Biochemist: A tryptophan sits amid a mostly helical site on our target, an XRE family transcriptional regulator from Bacillota. The binder is a nanobody, and both chains are numbered sequentially.

Target: MRLPLHLKWSGPREYDLDDPADRRRVYEIVLREGRSEDVRTYIDPGQLLTMWKELVLPANVRAAWRDYFVLKRGIDPEAPRGGV

Starting nanobody: QVQLVESGGGLVQAGGSLRLSCAASGRTDSIWYIGWFRQAQGKEREFVATINWLLDITYYTNSVKGRFTISRDDATNTVYLQMNSLKPEDTAIYYCAAMAFNNGGYYDSVGGYNYWGQGTQVTVSS

This is the structural model for those sequences.
Amino acid sequence: MRLPLHLKWSGPREYDLDDPADRRRVYEIVLREGRSEDVRTYIDPGQLLTMWKELVLPANVRAAWRDYFVLKRGIDPEAPRGGV
Amino acid sequence: QVQLVESGGGLVQAGGSLRLSCAASGRTDSIWYIGWFRQAQGKEREFVATINWLLDITYYTNSVKGRFTISRDDATNTVYLQMNSLKPEDTAIYYCAAMAFNNGGYYDSVGGYNYWGQGTQVTVSS
């Protein structure tokens, strides 16, 4: 996929979402730089949960999404689950 | 920029109800939270309730849980605060406030909120 310029103004804007590293990079860009519309367009909560421990996010953004999973899905992504 | 306009304040007897409205306009596409703070005479502005605009999660200060309900109308960019079982201790100026997505603030922090309305007075008599 190709990110719009307001999300990625320099370097590569094309990403392969089947590549886990590219998917994490897209999610980190959108959650750091995006507007509410960008998050609705590009972020799937289920995919966010699967890569949760590998993402580097602003602390307040990470806290809000953790509350979403706990309150809306009944899942705490920070709960101990074993190594990966 | 974002502009916030409150309405719905007034005088009500203890045990009564009021509904506050906050209409948001401008560049609302970058807003993370819209909520309510209040300031009683001689006190600092305190958190009441907020909604995460994107995730649709609501938060309340403990003293209003079960009595106040925050909700939104996405079509009109309006946030409501339904206040039931009002007490004299709820008397304050109620401010609508909004926090930008990347501001670094937490949902209950006054300093995290970038935009403020002018306030609407709520007075609860005994």

Structural biologist: All the structures and binding effects here are computed, not measured. Each variant is compared with the parent, the best nanobody so far.

Biochemist: Is aspartate 56 to proline, with tyrosine 106 to threonine, an upgrade?

Structural biologist: No, a large predicted downgrade, with no reliable binding pose. The parent's Asp56 hydrogen-bonds through its backbone to target Lys72, and Tyr106 lies against target Asn60 and Ala63. Proline may distort CDR2, while threonine offers much less surface than a ring.

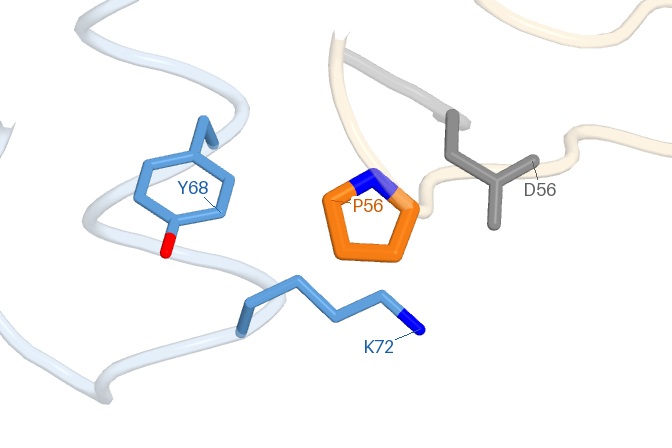
Aspartate 56 to proline near target Tyr68 and Lys72, with old side chains gray, new ones orange and target residues blue. Here and below, any dashes link polar atoms that lie close in one sampled model; the discussion ignores those that don't recur across predictions.

Biochemist: True or false: leucine 54, tyrosine 59 and tyrosine 106, each to phenylalanine, would boost affinity.

Structural biologist: False; predicted affinity drops sharply, and the pose becomes uncertain. The parent's Leu54 touches target Ser36, Val39 and Arg40, while Tyr59 hydrogen-bonds to target Asp67. Removing the Tyr59 hydroxyl probably costs that bond, but any of the mutations could contribute.

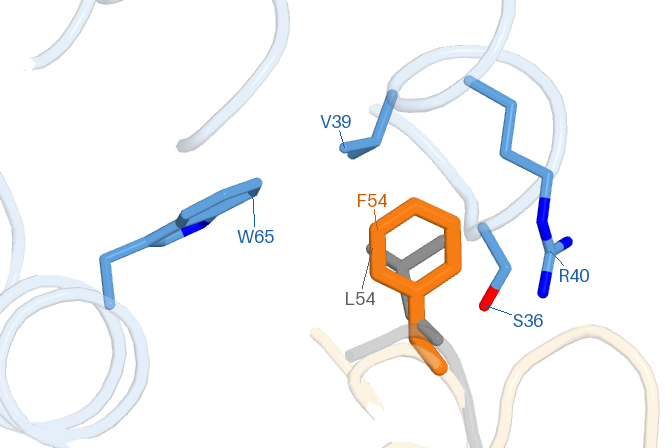
Leucine 54 to phenylalanine beside target Ser36, Val39, Arg40 and Trp65.

Biochemist: Leucine 55 to tyrosine, with tyrosine 106 to tryptophan, would impair recognition. True?

Structural biologist: True, recognition is expected to suffer badly. The parent's Leu55 nestles against target Ala64, Trp65 and Tyr68, a hydrophobic patch that a longer, hydroxyl-tipped ring might overfill. Position 106 grows too, and without a credible pose I can't separate the effects.

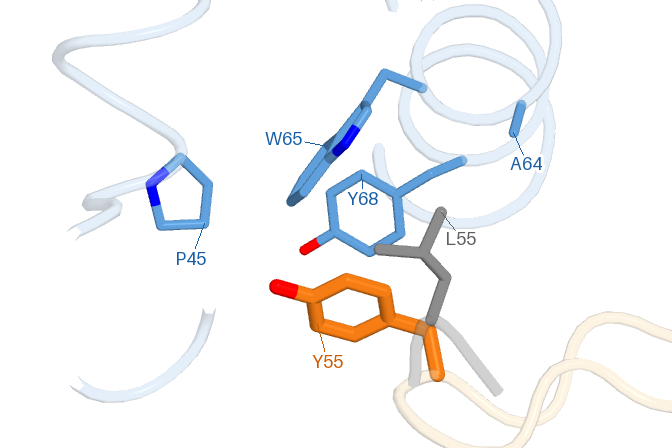
Leucine 55 to tyrosine beside target Ala64, Trp65 and Tyr68.

Biochemist: What does alanine 100 to asparagine, with tyrosine 106 to tryptophan, do to the strength of the complex?

Structural biologist: It strengthens it in the prediction, so this becomes the parent. Trp106 keeps the contacts with target Asn60 and Ala63 and adds Ala59, plausibly because its broader ring covers more helix. Position 100 has no steady contact before or after, but might shape CDR3. In that loop, Phe101 trades target Leu31 for Arg35, and Asn102 gains a hydrogen bond to target Glu33.

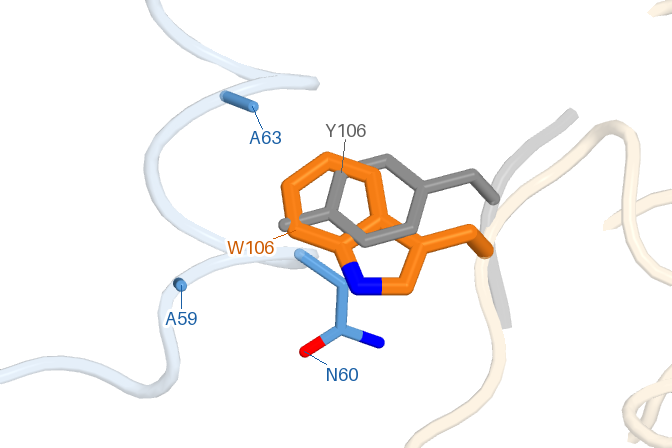
Tyrosine 106 to tryptophan beside target Ala59, Asn60 and Ala63.

Biochemist: Is it an upgrade to combine asparagine 52 to aspartate, asparagine 102 to glycine and glycine 105 to proline?

Structural biologist: No, a steep computed downgrade, leaving no dependable pose. The parent's Asn52 only grazes target Ala64, but Asn102 touches target Arg32 and bonds to Glu33. Glycine removes that side chain, and proline could disrupt Gly105's backbone hydrogen bond to target Asn60.

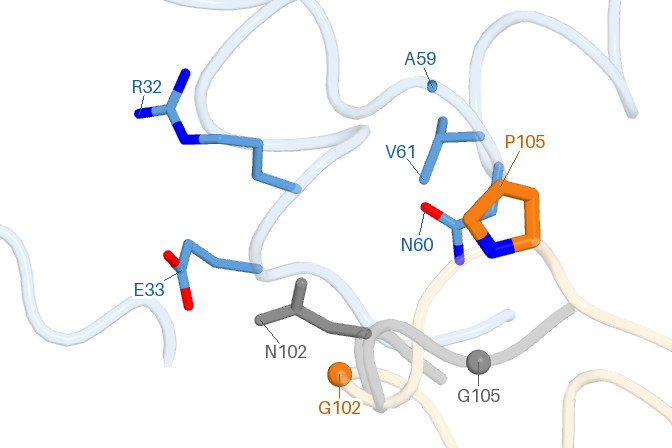
Asparagine 102 to glycine and glycine 105 to proline, overlaid on the parent's pose near target Arg32, Glu33 and Asn60.

Biochemist: True or false: asparagine 52 to phenylalanine, with glycine 104 to asparagine, would raise affinity.

Structural biologist: False; modelled affinity falls a long way, and the pose is unresolved. The parent's Asn52 and Gly104 merely brush target Ala64 and Asn60, respectively, so the contacts don't explain it.

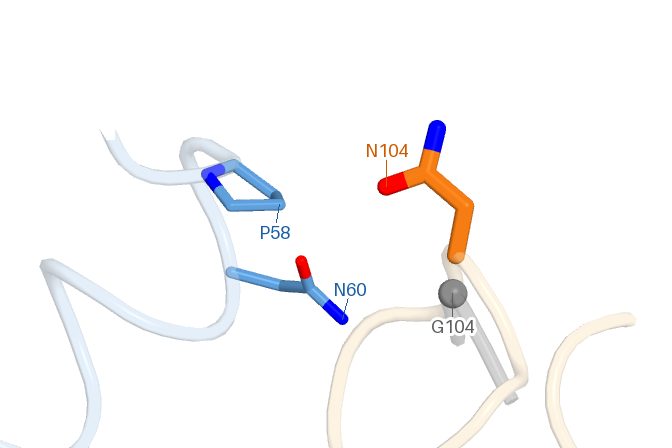
Glycine 104 to asparagine near target Pro58 and Asn60.

Biochemist: Aspartate 56 to asparagine, with phenylalanine 101 to tyrosine, would impair recognition. True?

Structural biologist: True, predicted recognition is severely impaired, with no trustworthy pose. In this parent, Asp56 forms a salt bridge with target Lys72, which neutral asparagine cannot keep. Phe101 rests against target Gly34 and Arg35, where an added hydroxyl may not fit.

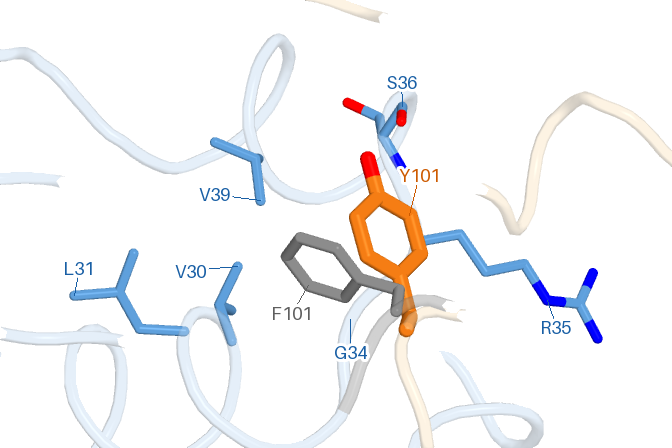
Phenylalanine 101 to tyrosine, overlaid on the parent's pose near target Gly34 and Arg35.

Biochemist: How do isoleucine 31 to leucine, leucine 54 to phenylalanine and glycine 104 to arginine affect the complex's strength?

Structural biologist: They are predicted to strengthen it, and all carry forward into the new parent. Where Gly104 hardly met the target, Arg104 hydrogen-bonds to the backbone of target Leu31, Arg32 and Gly34. Carbonyls exposed at a helix end are natural partners for arginine's positive tip. It also touches target Val61 and makes a backbone hydrogen bond with Asn60.

Phe54 keeps this parent's contacts with target Ser36 and Val39 and extends to Arg40 and Trp65, so a ring here probably doesn't explain the earlier triple-phenylalanine result by itself. Position 31 loses its faint touch on target Ser36, and the hydrogen bonds from Asn102 and Gly105 disappear. No mutation can take sole credit.

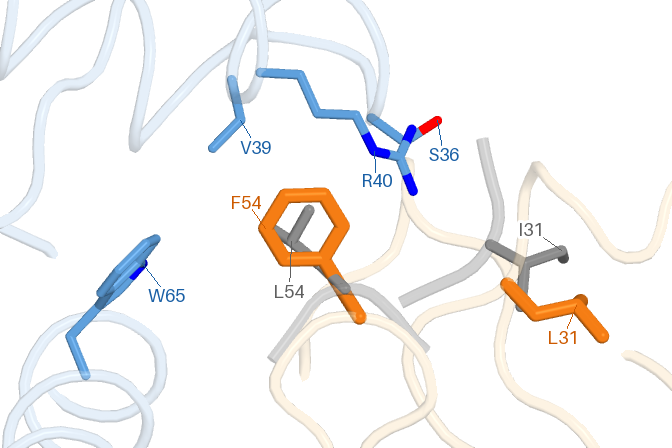
Leucine 54 to phenylalanine and isoleucine 31 to leucine, with target Ser36, Val39, Arg40 and Trp65.

Biochemist: Is tryptophan 32 to tyrosine, with phenylalanine 54 to tyrosine, an upgrade?

Structural biologist: No, a major downgrade in the model, which finds no convincing pose. The parent's Trp32 covers target Ala64, and tyrosine is smaller. At position 54, a hydroxyl could be hard to accommodate near target Val39 and Trp65.

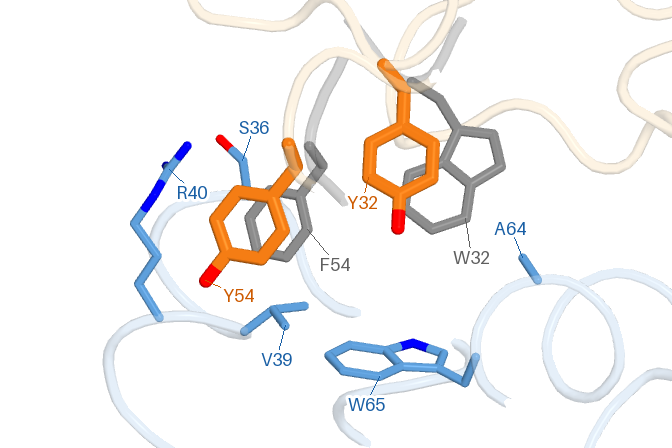
Phenylalanine 54 and tryptophan 32, each to tyrosine, overlaid on the parent's pose near target Val39, Ala64 and Trp65.

Biochemist: True or false: tyrosine 33 to phenylalanine, arginine 104 to serine and glycine 105 to leucine would boost affinity.

Structural biologist: False; expected affinity plunges, and no clear pose emerges. The parent's Tyr33 and Gly105 only skim the target. My main suspect is serine, too short to replace Arg104's bonds to the target backbone, though leucine could also strain CDR3.

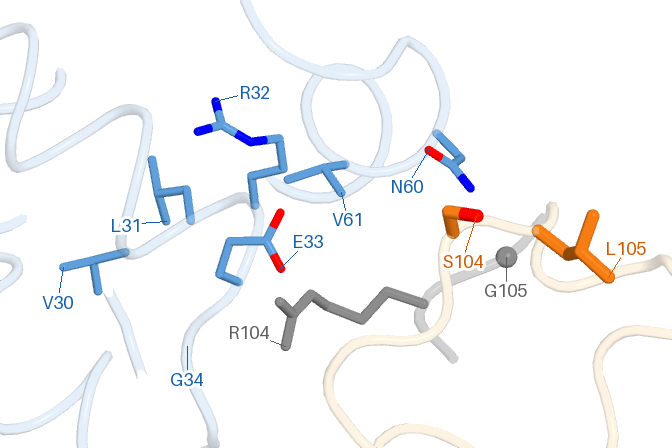
Arginine 104 to serine and glycine 105 to leucine, overlaid on the parent's pose near target Leu31, Arg32, Gly34 and Asn60.

Biochemist: Aspartate 56 to tyrosine, with phenylalanine 101 to lysine, would impair recognition. True?

Structural biologist: True, computed recognition is far poorer, and the pose is in doubt. Tyrosine gives up the charge pairing with target Lys72. Phe101 now lies against target Arg35, Ser36 and Val39, so lysine would replace a nonpolar ring with a positive charge near an arginine.

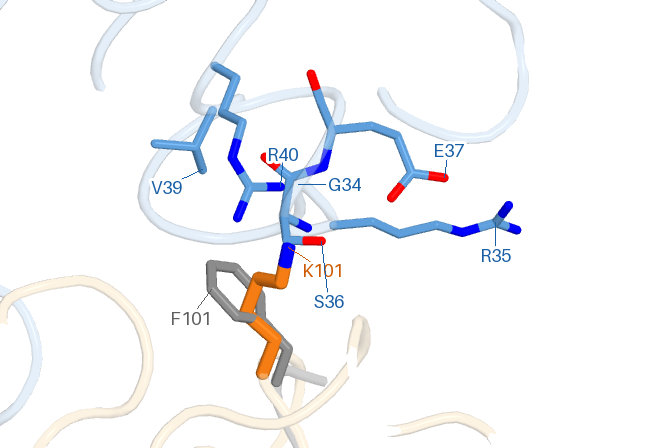
Phenylalanine 101 to lysine, overlaid on the parent's pose near target Arg35, Ser36 and Val39.

Biochemist: What do leucine 55 to tyrosine, aspartate 56 to glutamine and isoleucine 57 to alanine do to the complex?

Structural biologist: They weaken it greatly in the prediction, leaving no settled pose. This CDR2 stretch follows a target helix, with Ile57 against target Asp67, Tyr68, Leu71 and Lys72. Alanine would shed much of that contact, glutamine loses the salt bridge, and tyrosine may crowd Leu55's niche.

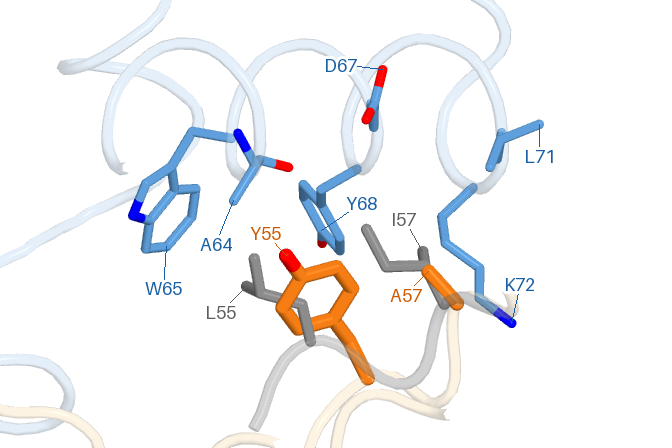
Leucine 55 to tyrosine and isoleucine 57 to alanine, overlaid on the parent's pose near target Trp65, Tyr68 and Leu71.

Biochemist: Is leucine 55 to tyrosine, with asparagine 102 to serine, an upgrade?

Structural biologist: No, a large predicted downgrade, without a secure pose. This parent's Asn102 scarcely reaches target Arg35, so suspicion falls on Tyr55. Every variant carrying it fares badly, suggesting the patch at target Trp65 prefers leucine, although the mutation never appears alone.

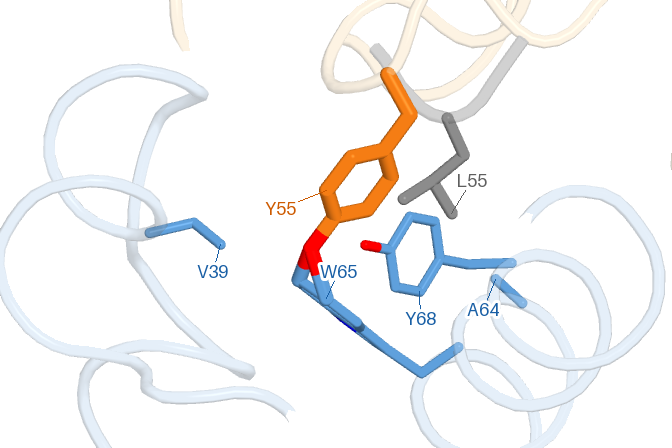
Leucine 55 to tyrosine beside target Val39, Ala64, Trp65 and Tyr68.

Biochemist: True or false: isoleucine 57 to phenylalanine, arginine 104 to tryptophan and tryptophan 106 to leucine would raise affinity.

Structural biologist: False; modelled affinity is much lower, with no firm pose. Tryptophan cannot reproduce Arg104's hydrogen-bond network, leucine would cover less of target Ala59, Asn60 and Ala63, and phenylalanine may fit poorly beside target Tyr68.

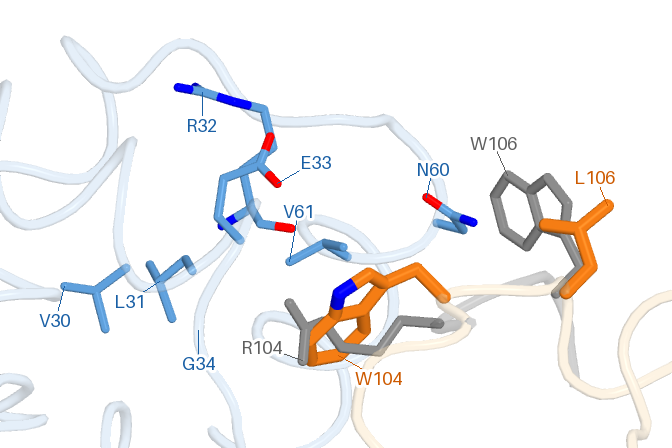
Arginine 104 to tryptophan and tryptophan 106 to leucine, overlaid on the parent's pose near target Leu31, Arg32, Gly34 and Asn60.

Biochemist: Isoleucine 57 to asparagine, tyrosine 59 to arginine and phenylalanine 101 to asparagine would impair recognition. True?

Structural biologist: True, predicted recognition deteriorates markedly, and the pose is unreliable. Both asparagines put polar groups where the parent makes nonpolar contact. Arginine could in principle pair with target Asp67, but it replaces a ring that already lies against that residue and hydrogen-bonds to it.

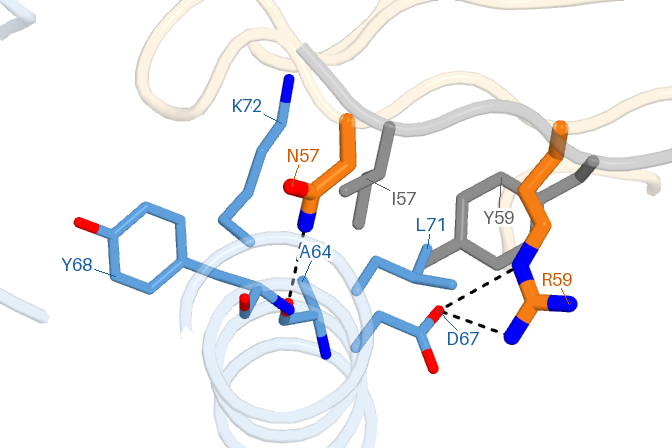
Isoleucine 57 to asparagine and tyrosine 59 to arginine beside target Asp67, Tyr68 and Leu71.

Biochemist: What do tryptophan 32 to alanine, aspartate 56 to glutamate and glycine 105 to serine do to the complex's strength?

Structural biologist: They are expected to weaken it considerably, with no well-defined pose. Alanine strips away the ring covering target Ala64. Glutamate keeps the charge facing target Lys72 but may be too long, and serine could restrict CDR3 where Gly105 brushes target Asn60.

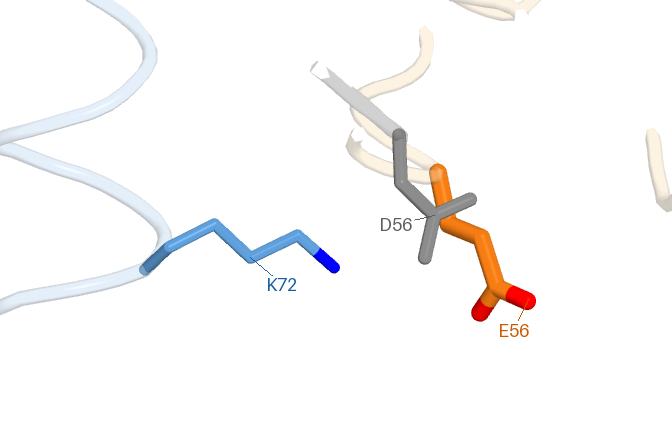
Aspartate 56 to glutamate, overlaid on the parent's pose near target Lys72.

Biochemist: Which design comes out best?

Structural biologist: The one carrying Leu31, Phe54, Asn100, Arg104 and Trp106. It is predicted to bind far better than the starting nanobody, with a confidently modelled interface.

Final nanobody: QVQLVESGGGLVQAGGSLRLSCAASGRTDSLWYIGWFRQAQGKEREFVATINWFLDITYYTNSVKGRFTISRDDATNTVYLQMNSLKPEDTAIYYCAAMNFNNRGWYDSVGGYNYWGQGTQVTVSS

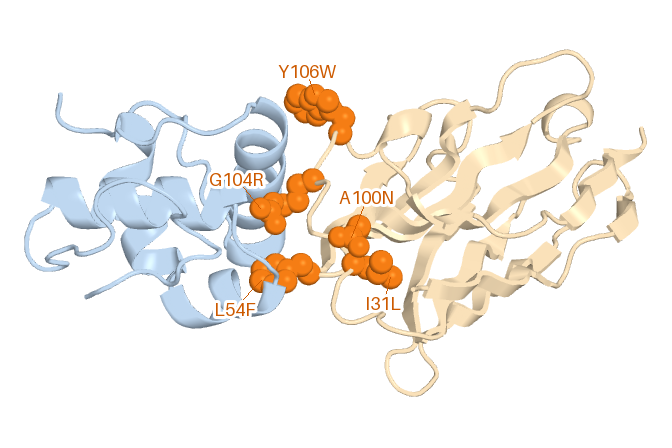
The final complex, with the target pale blue, the nanobody pale orange and side chains that differ from the start as orange spheres.

Biochemist: So what does this target want from a binder?

Structural biologist: The predictions favor a snug, largely hydrophobic CDR2: Phe54 reaching target Val39 and Trp65, Leu55 against target Trp65 and Tyr68, and Ile57 against target Tyr68 and Leu71. Alongside, they favor acidic Asp56 facing target Lys72 and Tyr59's hydroxyl facing target Asp67.

In CDR1, Trp32 covers target Ala64, and Asp29 makes a backbone hydrogen bond with target Ser36. CDR3 does best with Phe101 against target Arg35 to Val39, Trp106 over target Ala59 to Ala63, and Arg104 reaching the target backbone around Arg32.

Since the mutations come in groups, the cautions are tentative. The predictions disfavor tyrosine at nanobody positions 54 and 55, polar groups at 57 and 101, smaller side chains at 32 and 106, and replacing Asp56, Tyr59, Arg104 or Gly105.